# A nanobody against nitrogen regulatory protein P-II

The target is nitrogen regulatory protein P-II: MKKIEAIIKPFKLDEVKQALLAFDVMGLTVTEAKGFGPKNARTEFYRGVGYDLDFIPAVKIEVTLDDGASGAVVEAIRQAATTGGAGDGKIFVSSVEKVVRIRTGETGRDAI

The starting nanobody, numbered sequentially along its chain, is: EVQLVESGGGLVQAGGSLRLSCVASGITLRGRSLAWYRQPPGNERDWVATIKDEIRKFADSVKGRFTVSRDNAKNTLYLQMNSLEPEDTATYYCWDFRARIWGQGTLVTVSS

Co-folded model of the target and the binder:
């Protein structure tokens, strides 16, 4: 099983959601996030105090899939979320050792 | 019980065309999300195209050259491949996102 985590621009959420309808994605989790990086860094450092400058809003989409579906979904998210500009985000794919449905205790494919 | 059987593969010259078929049994393809994948020799399976209802999505590498369609009366998924390139050489598989099954595959070889 694969877990997909996509960090995308917030205004792309609806477009990504629409794109995933073609892939029978049964559910996804959305988390509000803030991103920071070299292209998001603004001009000033605060001396002797915090250095958190210019975090940019993002959203994280999480979905867990069969290995057979993951490649299609990764490409669909990338195509829907891209603007060609800075801050388009990243997609992470990891292997999931175990999934347990909280309600039933079902594991593996039956839990997703 | 549920089976997907790919056919129509073969040897073709670069620039040529080929149409693959995937016949399903044990399920009805109407309304389902279906995909084509391909596995180049010695490589992982890569997503090629997905169809659900009127929606069609394609990997960047095949956009404009491949089309995907379904004949519900024949319970068959098609992949029309045009302007074939040697890099399209692979074993092609169909995939059903709900049943999460593969067919046996059909080999396509594109010679230069």

All structures and changes in binding described here are predictions rather than measurements.

## CDR3 and the target's D66 loop

The first variant carries R100K in the binder's CDR3. In a word, the predicted effect is neutral. R100 packs against target D66, R109 and I112 and hydrogen-bonds to the backbone of R109. Lysine gives up that bond and the I112 contact but forms a salt bridge with D66, so gain and loss may cancel. The starting design remains the reference, the best design so far and the basis of the next variant.

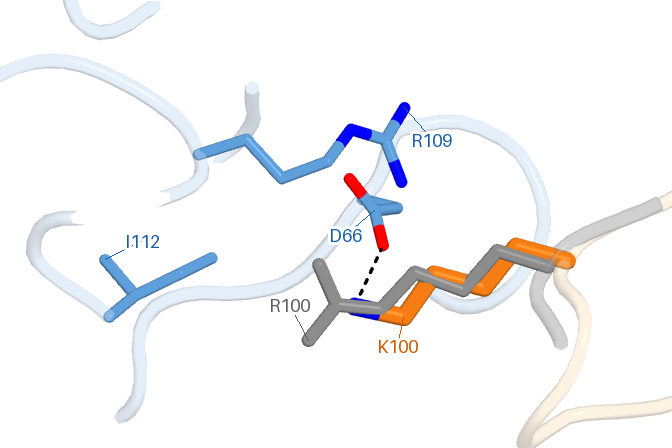
R100K beside target D66, R109 and I112, with the old side chain in gray, the new one in orange and target residues in blue. Each close-up shows one of several predicted models, with close polar atoms joined by dashes; the text counts only contacts that most of the models share.

## CDR1 and CDR2 around target A22 to D24

With S33T+T50S, predicted binding deteriorates sharply, and the variant cannot be placed with confidence. In the reference, S33 of CDR1 hydrogen-bonds to the backbone of target A22 and packs against F23 and D24, while T50 of CDR2 rests on A22 and F23. Adding a methyl group at one position may crowd this patch, and removing one at the other may leave a gap.

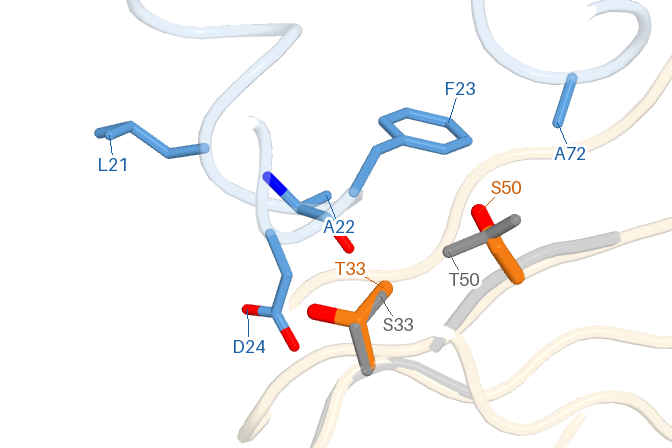
S33T+T50S laid onto the reference pose, near target L21 to D24 and A72.

K52R versus the reference: the variant is predicted to bind tighter. Arginine keeps the lysine's packing on target A22 and its salt bridge with D24. Elsewhere, binder S33 and D60 gain backbone hydrogen bonds with target D24 and E75 respectively, while binder W95 leaves target G68 and binder F97 leaves A72. The broader guanidinium group may seat the binder a little differently. K52R is carried forward.

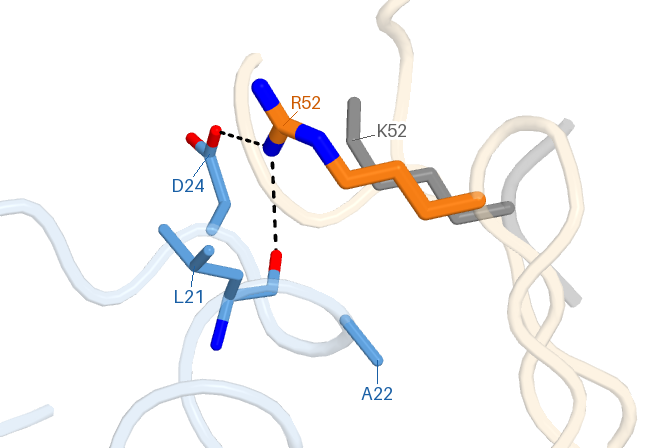
K52R with target L21, A22 and D24.

S33N+R52F is best summed up as far worse in prediction, with no reliable pose. Phenylalanine cannot reproduce the salt bridge from R52 to target D24, and asparagine needs more room than serine against the target backbone. Either edit could be responsible.

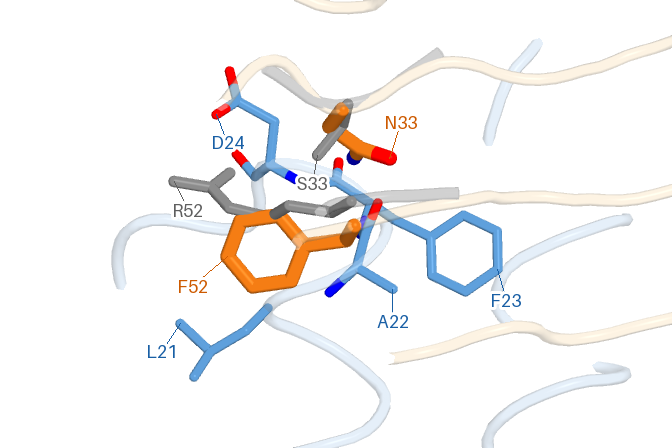
S33N+R52F superimposed on the reference pose, beside target L21 to D24.

After R52G+F97K, modelled binding falls steeply and the pose becomes uncertain. Glycine removes the side chain that pairs with target D24, while lysine brings a charge to where F97 of CDR3 touches the nonpolar target residues F23 and A69. Both are plausible costs.

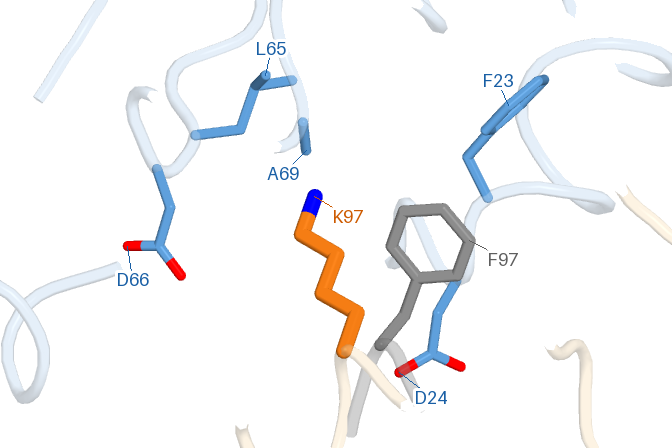
F97K laid onto the reference pose, with target F23, D24, L65, D66 and A69.

## CDR2 and CDR3 across the wider interface

Set F58Q+F97I against the reference, and the two are expected to bind about equally. Binder residue 58, in CDR2, hydrogen-bonds to target Q79 through its backbone, which glutamine does as well. I97 loses target A69 but still packs on F23, suggesting that a nonpolar side chain here need not be aromatic. Neither edit is kept.

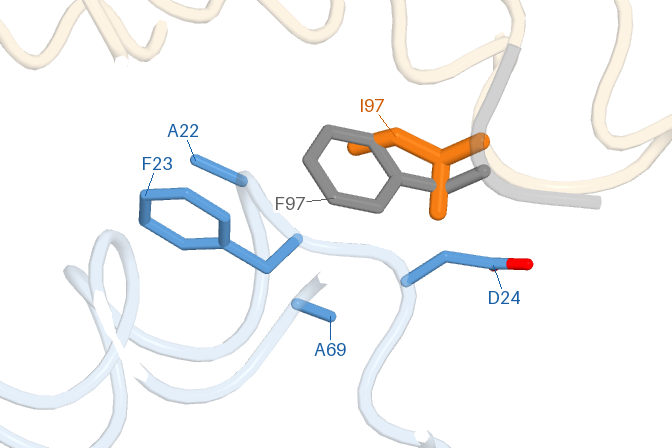
F97I near target A22, F23, D24 and A69.

R100K, now in the R52 background, again earns a predicted verdict of neutral. Here R100 already forms a salt bridge with target D66, and lysine preserves it. Lysine also withdraws from target R109, giving up packing but avoiding a like charge, perhaps an even trade. The reference stands.

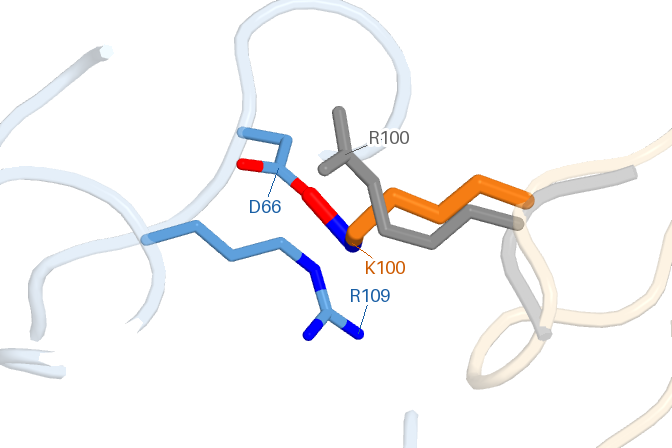
R100K with target D66 and R109.

With T50D+F58L, predicted binding drops heavily and no dependable pose emerges. Aspartate would put a charge where T50 packs on target A22 and F23, and burying it there is probably costly. Leucine could in principle keep the backbone bond to target Q79, but the edits are not tested separately.

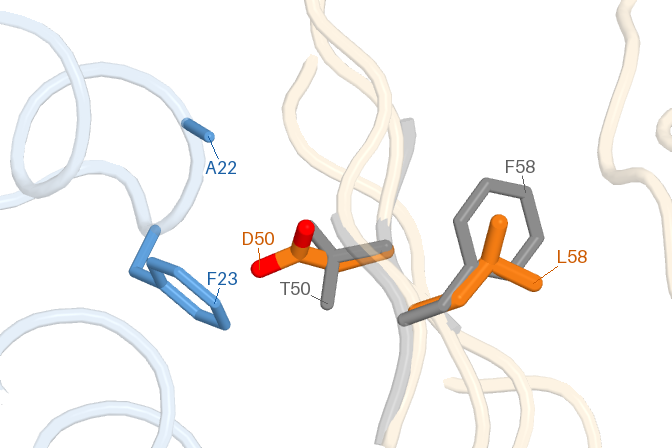
T50D+F58L placed on the reference pose, beside target A22 and F23.

## Binder position 33 and the target backbone

S33L+R98N versus the reference: the variant is predicted to bind far more weakly, with its placement in doubt. S33 hydrogen-bonds to the backbone of target A22 and D24, and R98 of CDR3 forms a salt bridge with D24. Leucine has no hydroxyl and asparagine no charge, so both interactions are at risk.

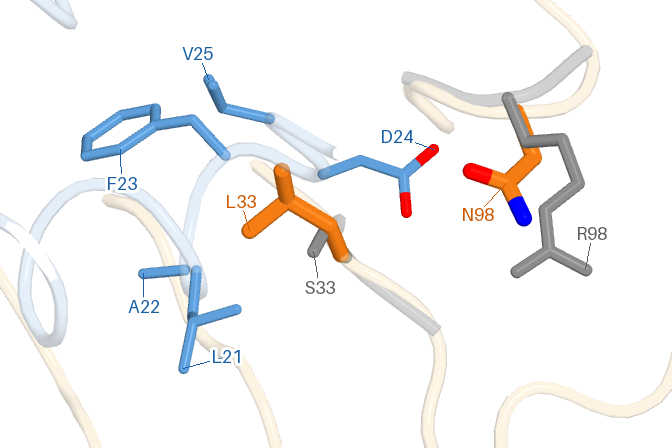
S33L+R98N laid onto the reference pose, near target L21 to V25.

For S33V, the short verdict is far worse predicted binding, without a trustworthy pose. This edit stands alone, so a change at position 33 is enough to upset the model. Valine cannot make the serine's hydrogen bonds to the target, and its branch probably crowds the backbone.

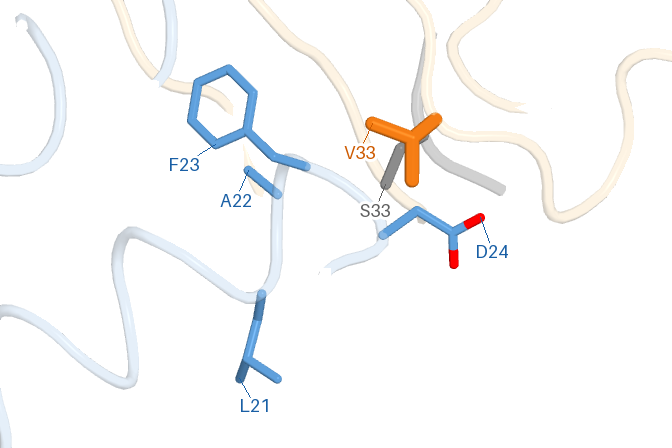
S33V with target L21 to D24.

Computed binding deteriorates after S33G+A59G. G33 only grazes target A22 and D24, losing the serine's hydrogen bonds and its packing on F23. Binder residue 59 scarcely reaches target E75 and Q79 before or after. The lost serine contacts are the likelier cause, although a glycine at 59 could also loosen CDR2.

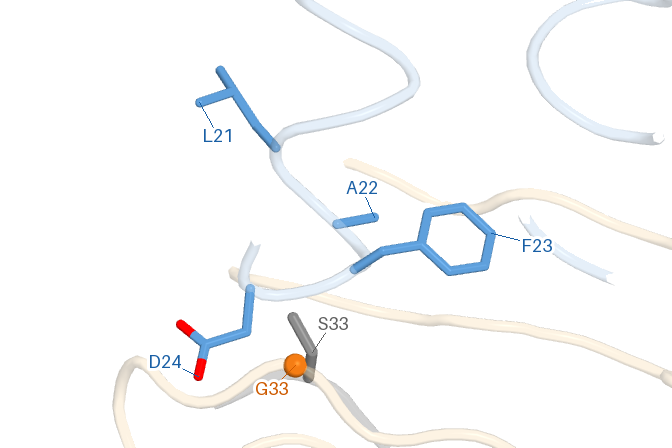
S33G beside target L21 to D24.

Compared with the reference, S33N alone is predicted to bind much more weakly, and its pose is unresolved. Asparagine can form hydrogen bonds, so polarity is evidently not enough. The site against target A22 and D24 seems to call for both the small size of serine and its hydroxyl.

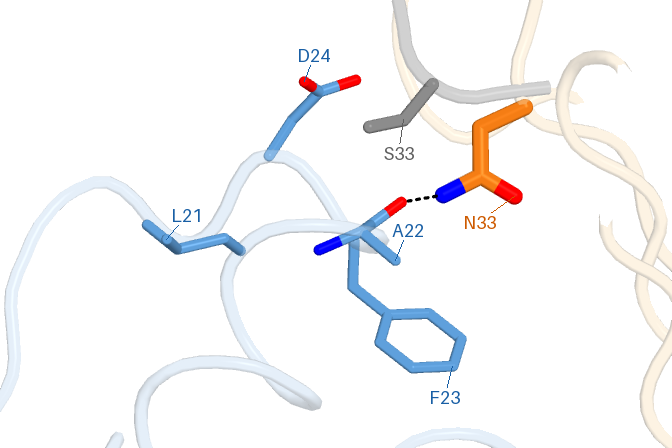
S33N near target L21 to D24.

## CDR2 on the target helix, with CDR3 alongside

R52K+K57H comes out far worse in prediction, with no convincing placement. Lysine at 52 formed the salt bridge to target D24 in the starting design, so that reversion seems unlikely to explain the whole loss. Suspicion falls on histidine, whose rigid ring may fit poorly where K57 of CDR2 lies along target A19 and F23.

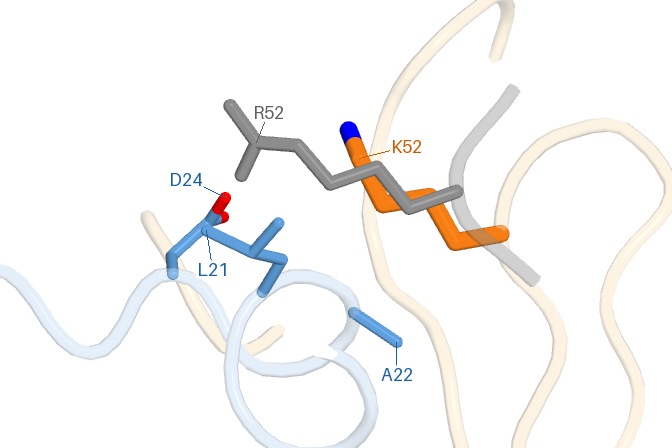
R52K with target L21, A22 and D24.

After T50N+R100E, expected binding deteriorates greatly and the pose is again unreliable. Asparagine brings a polar amide to the nonpolar contact with target A22 and F23. Glutamate replaces the salt bridge to target D66 with a likely repulsion, even though target R109 is nearby. The two effects cannot be separated.

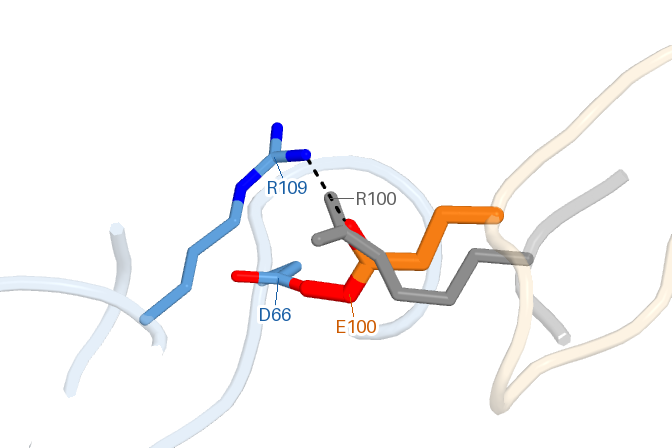
R100E beside target D66 and R109.

F58I+R100K versus the reference: the variant is predicted to bind tighter. I58 retains the backbone bond to target Q79, and K100 keeps only the salt bridge with D66, clear of R109. Binder R52 and I55 now also pack on target L21. R100K was neutral alone, which points to F58I or the combination, perhaps through a shift of CDR2. Both edits are carried forward.

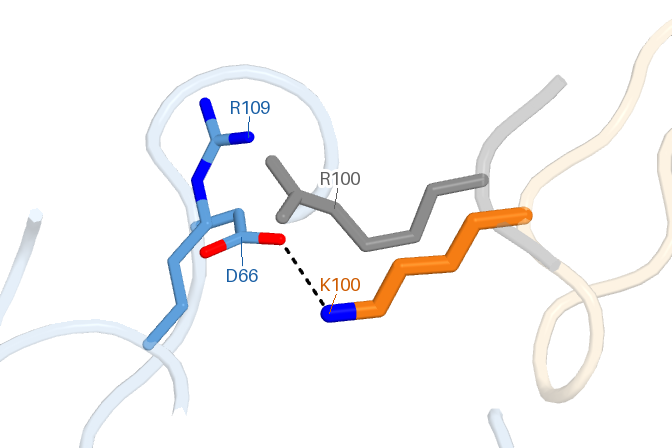
R100K near target D66 and R109.

In a word, the prediction for K57L+F97I is better. Leucine keeps the lysine's contacts with target A19 and F23 and adds A22, plausibly suiting this nonpolar helix face better than a charged side chain does. I97 packs on target F23 as phenylalanine did, while binder S33 loses its packing on D24. The contacts point toward L57, though it is not tested alone. This variant becomes the reference.

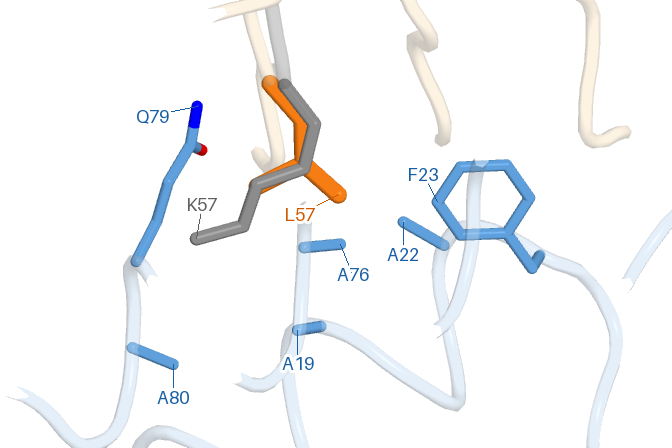
K57L with target A19, A22, F23, A76, Q79 and A80.

With L57E, modelled binding deteriorates severely and the binder has no well-defined position. A carboxylate finds no partner among the side chains of target A19, A22 and F23. Lysine probably managed here because its long aliphatic stem can pack while its charge points away, which is harder for the shorter glutamate.

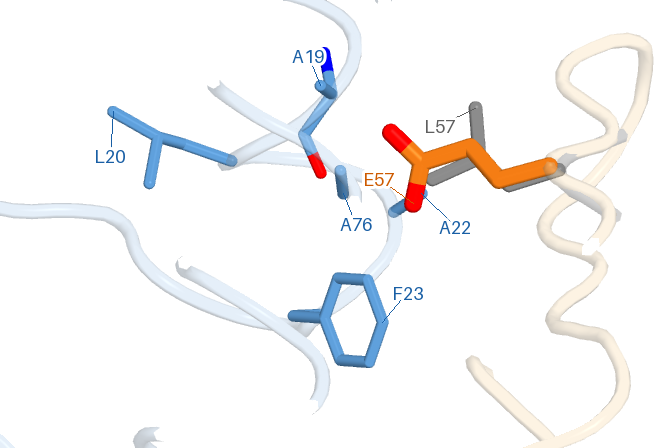
L57E laid onto the reference pose, near target A19, L20, A22, F23 and A76.

L57W+R98H, set against the reference, is expected to bind far more weakly, again with a doubtful pose. Tryptophan may be too bulky for the place leucine fills on the target helix. Histidine, shorter than arginine and mostly uncharged, is unlikely to sustain the salt bridge with target D24. Neither edit is isolated.

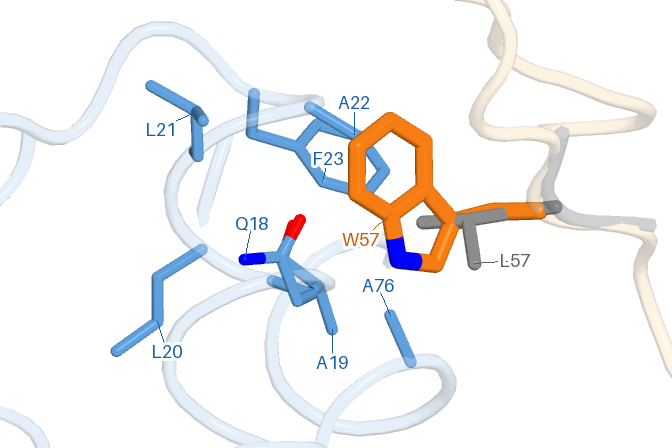
L57W superimposed on the reference pose, with target Q18 to F23 and A76.

## The assembled interface

The best design carries K52R+K57L+F58I+F97I+R100K. It has a confidently modelled interface and is predicted to bind far better than the start.

Its sequence is: EVQLVESGGGLVQAGGSLRLSCVASGITLRGRSLAWYRQPPGNERDWVATIRDEIRLIADSVKGRFTVSRDNAKNTLYLQMNSLEPEDTATYYCWDIRAKIWGQGTLVTVSS

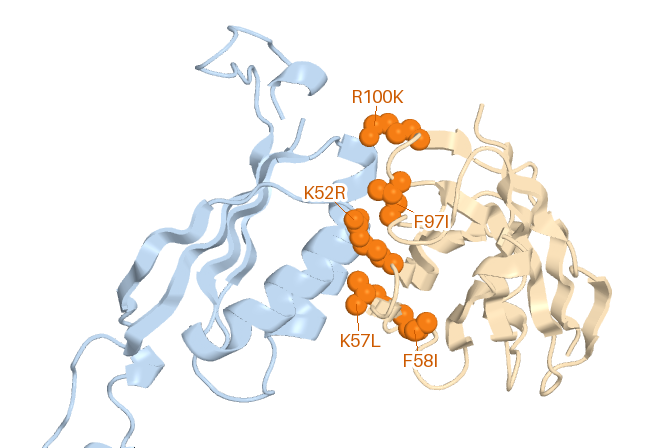
The final complex, with the target in pale blue, the binder in pale orange and the side chains that differ from the start as orange spheres.

The predictions favor a binder that covers the nonpolar helix surface at target A19, L21, A22 and F23 with compact, uncharged side chains: T50, I55, L57 and I97, backed by framework W47. Serine is the preferred residue at binder position 33, against the target backbone at A22. The acidic target loops favor positive partners, with binder R52 and R98 at D24 and either lysine or arginine at position 100 facing D66. On the other helix, the backbone of binder I58 bonds to target Q79, and binder D60 pairs with target R78, although D60 itself is never varied.

The same predictions argue against enlarging S33 or removing its hydroxyl, and against glutamate at 57. With less certainty, because these edits come in pairs, they also disfavor replacing T50, putting a ring at 57 or a charge at 97, and removing the positive charges that face target D24 and D66.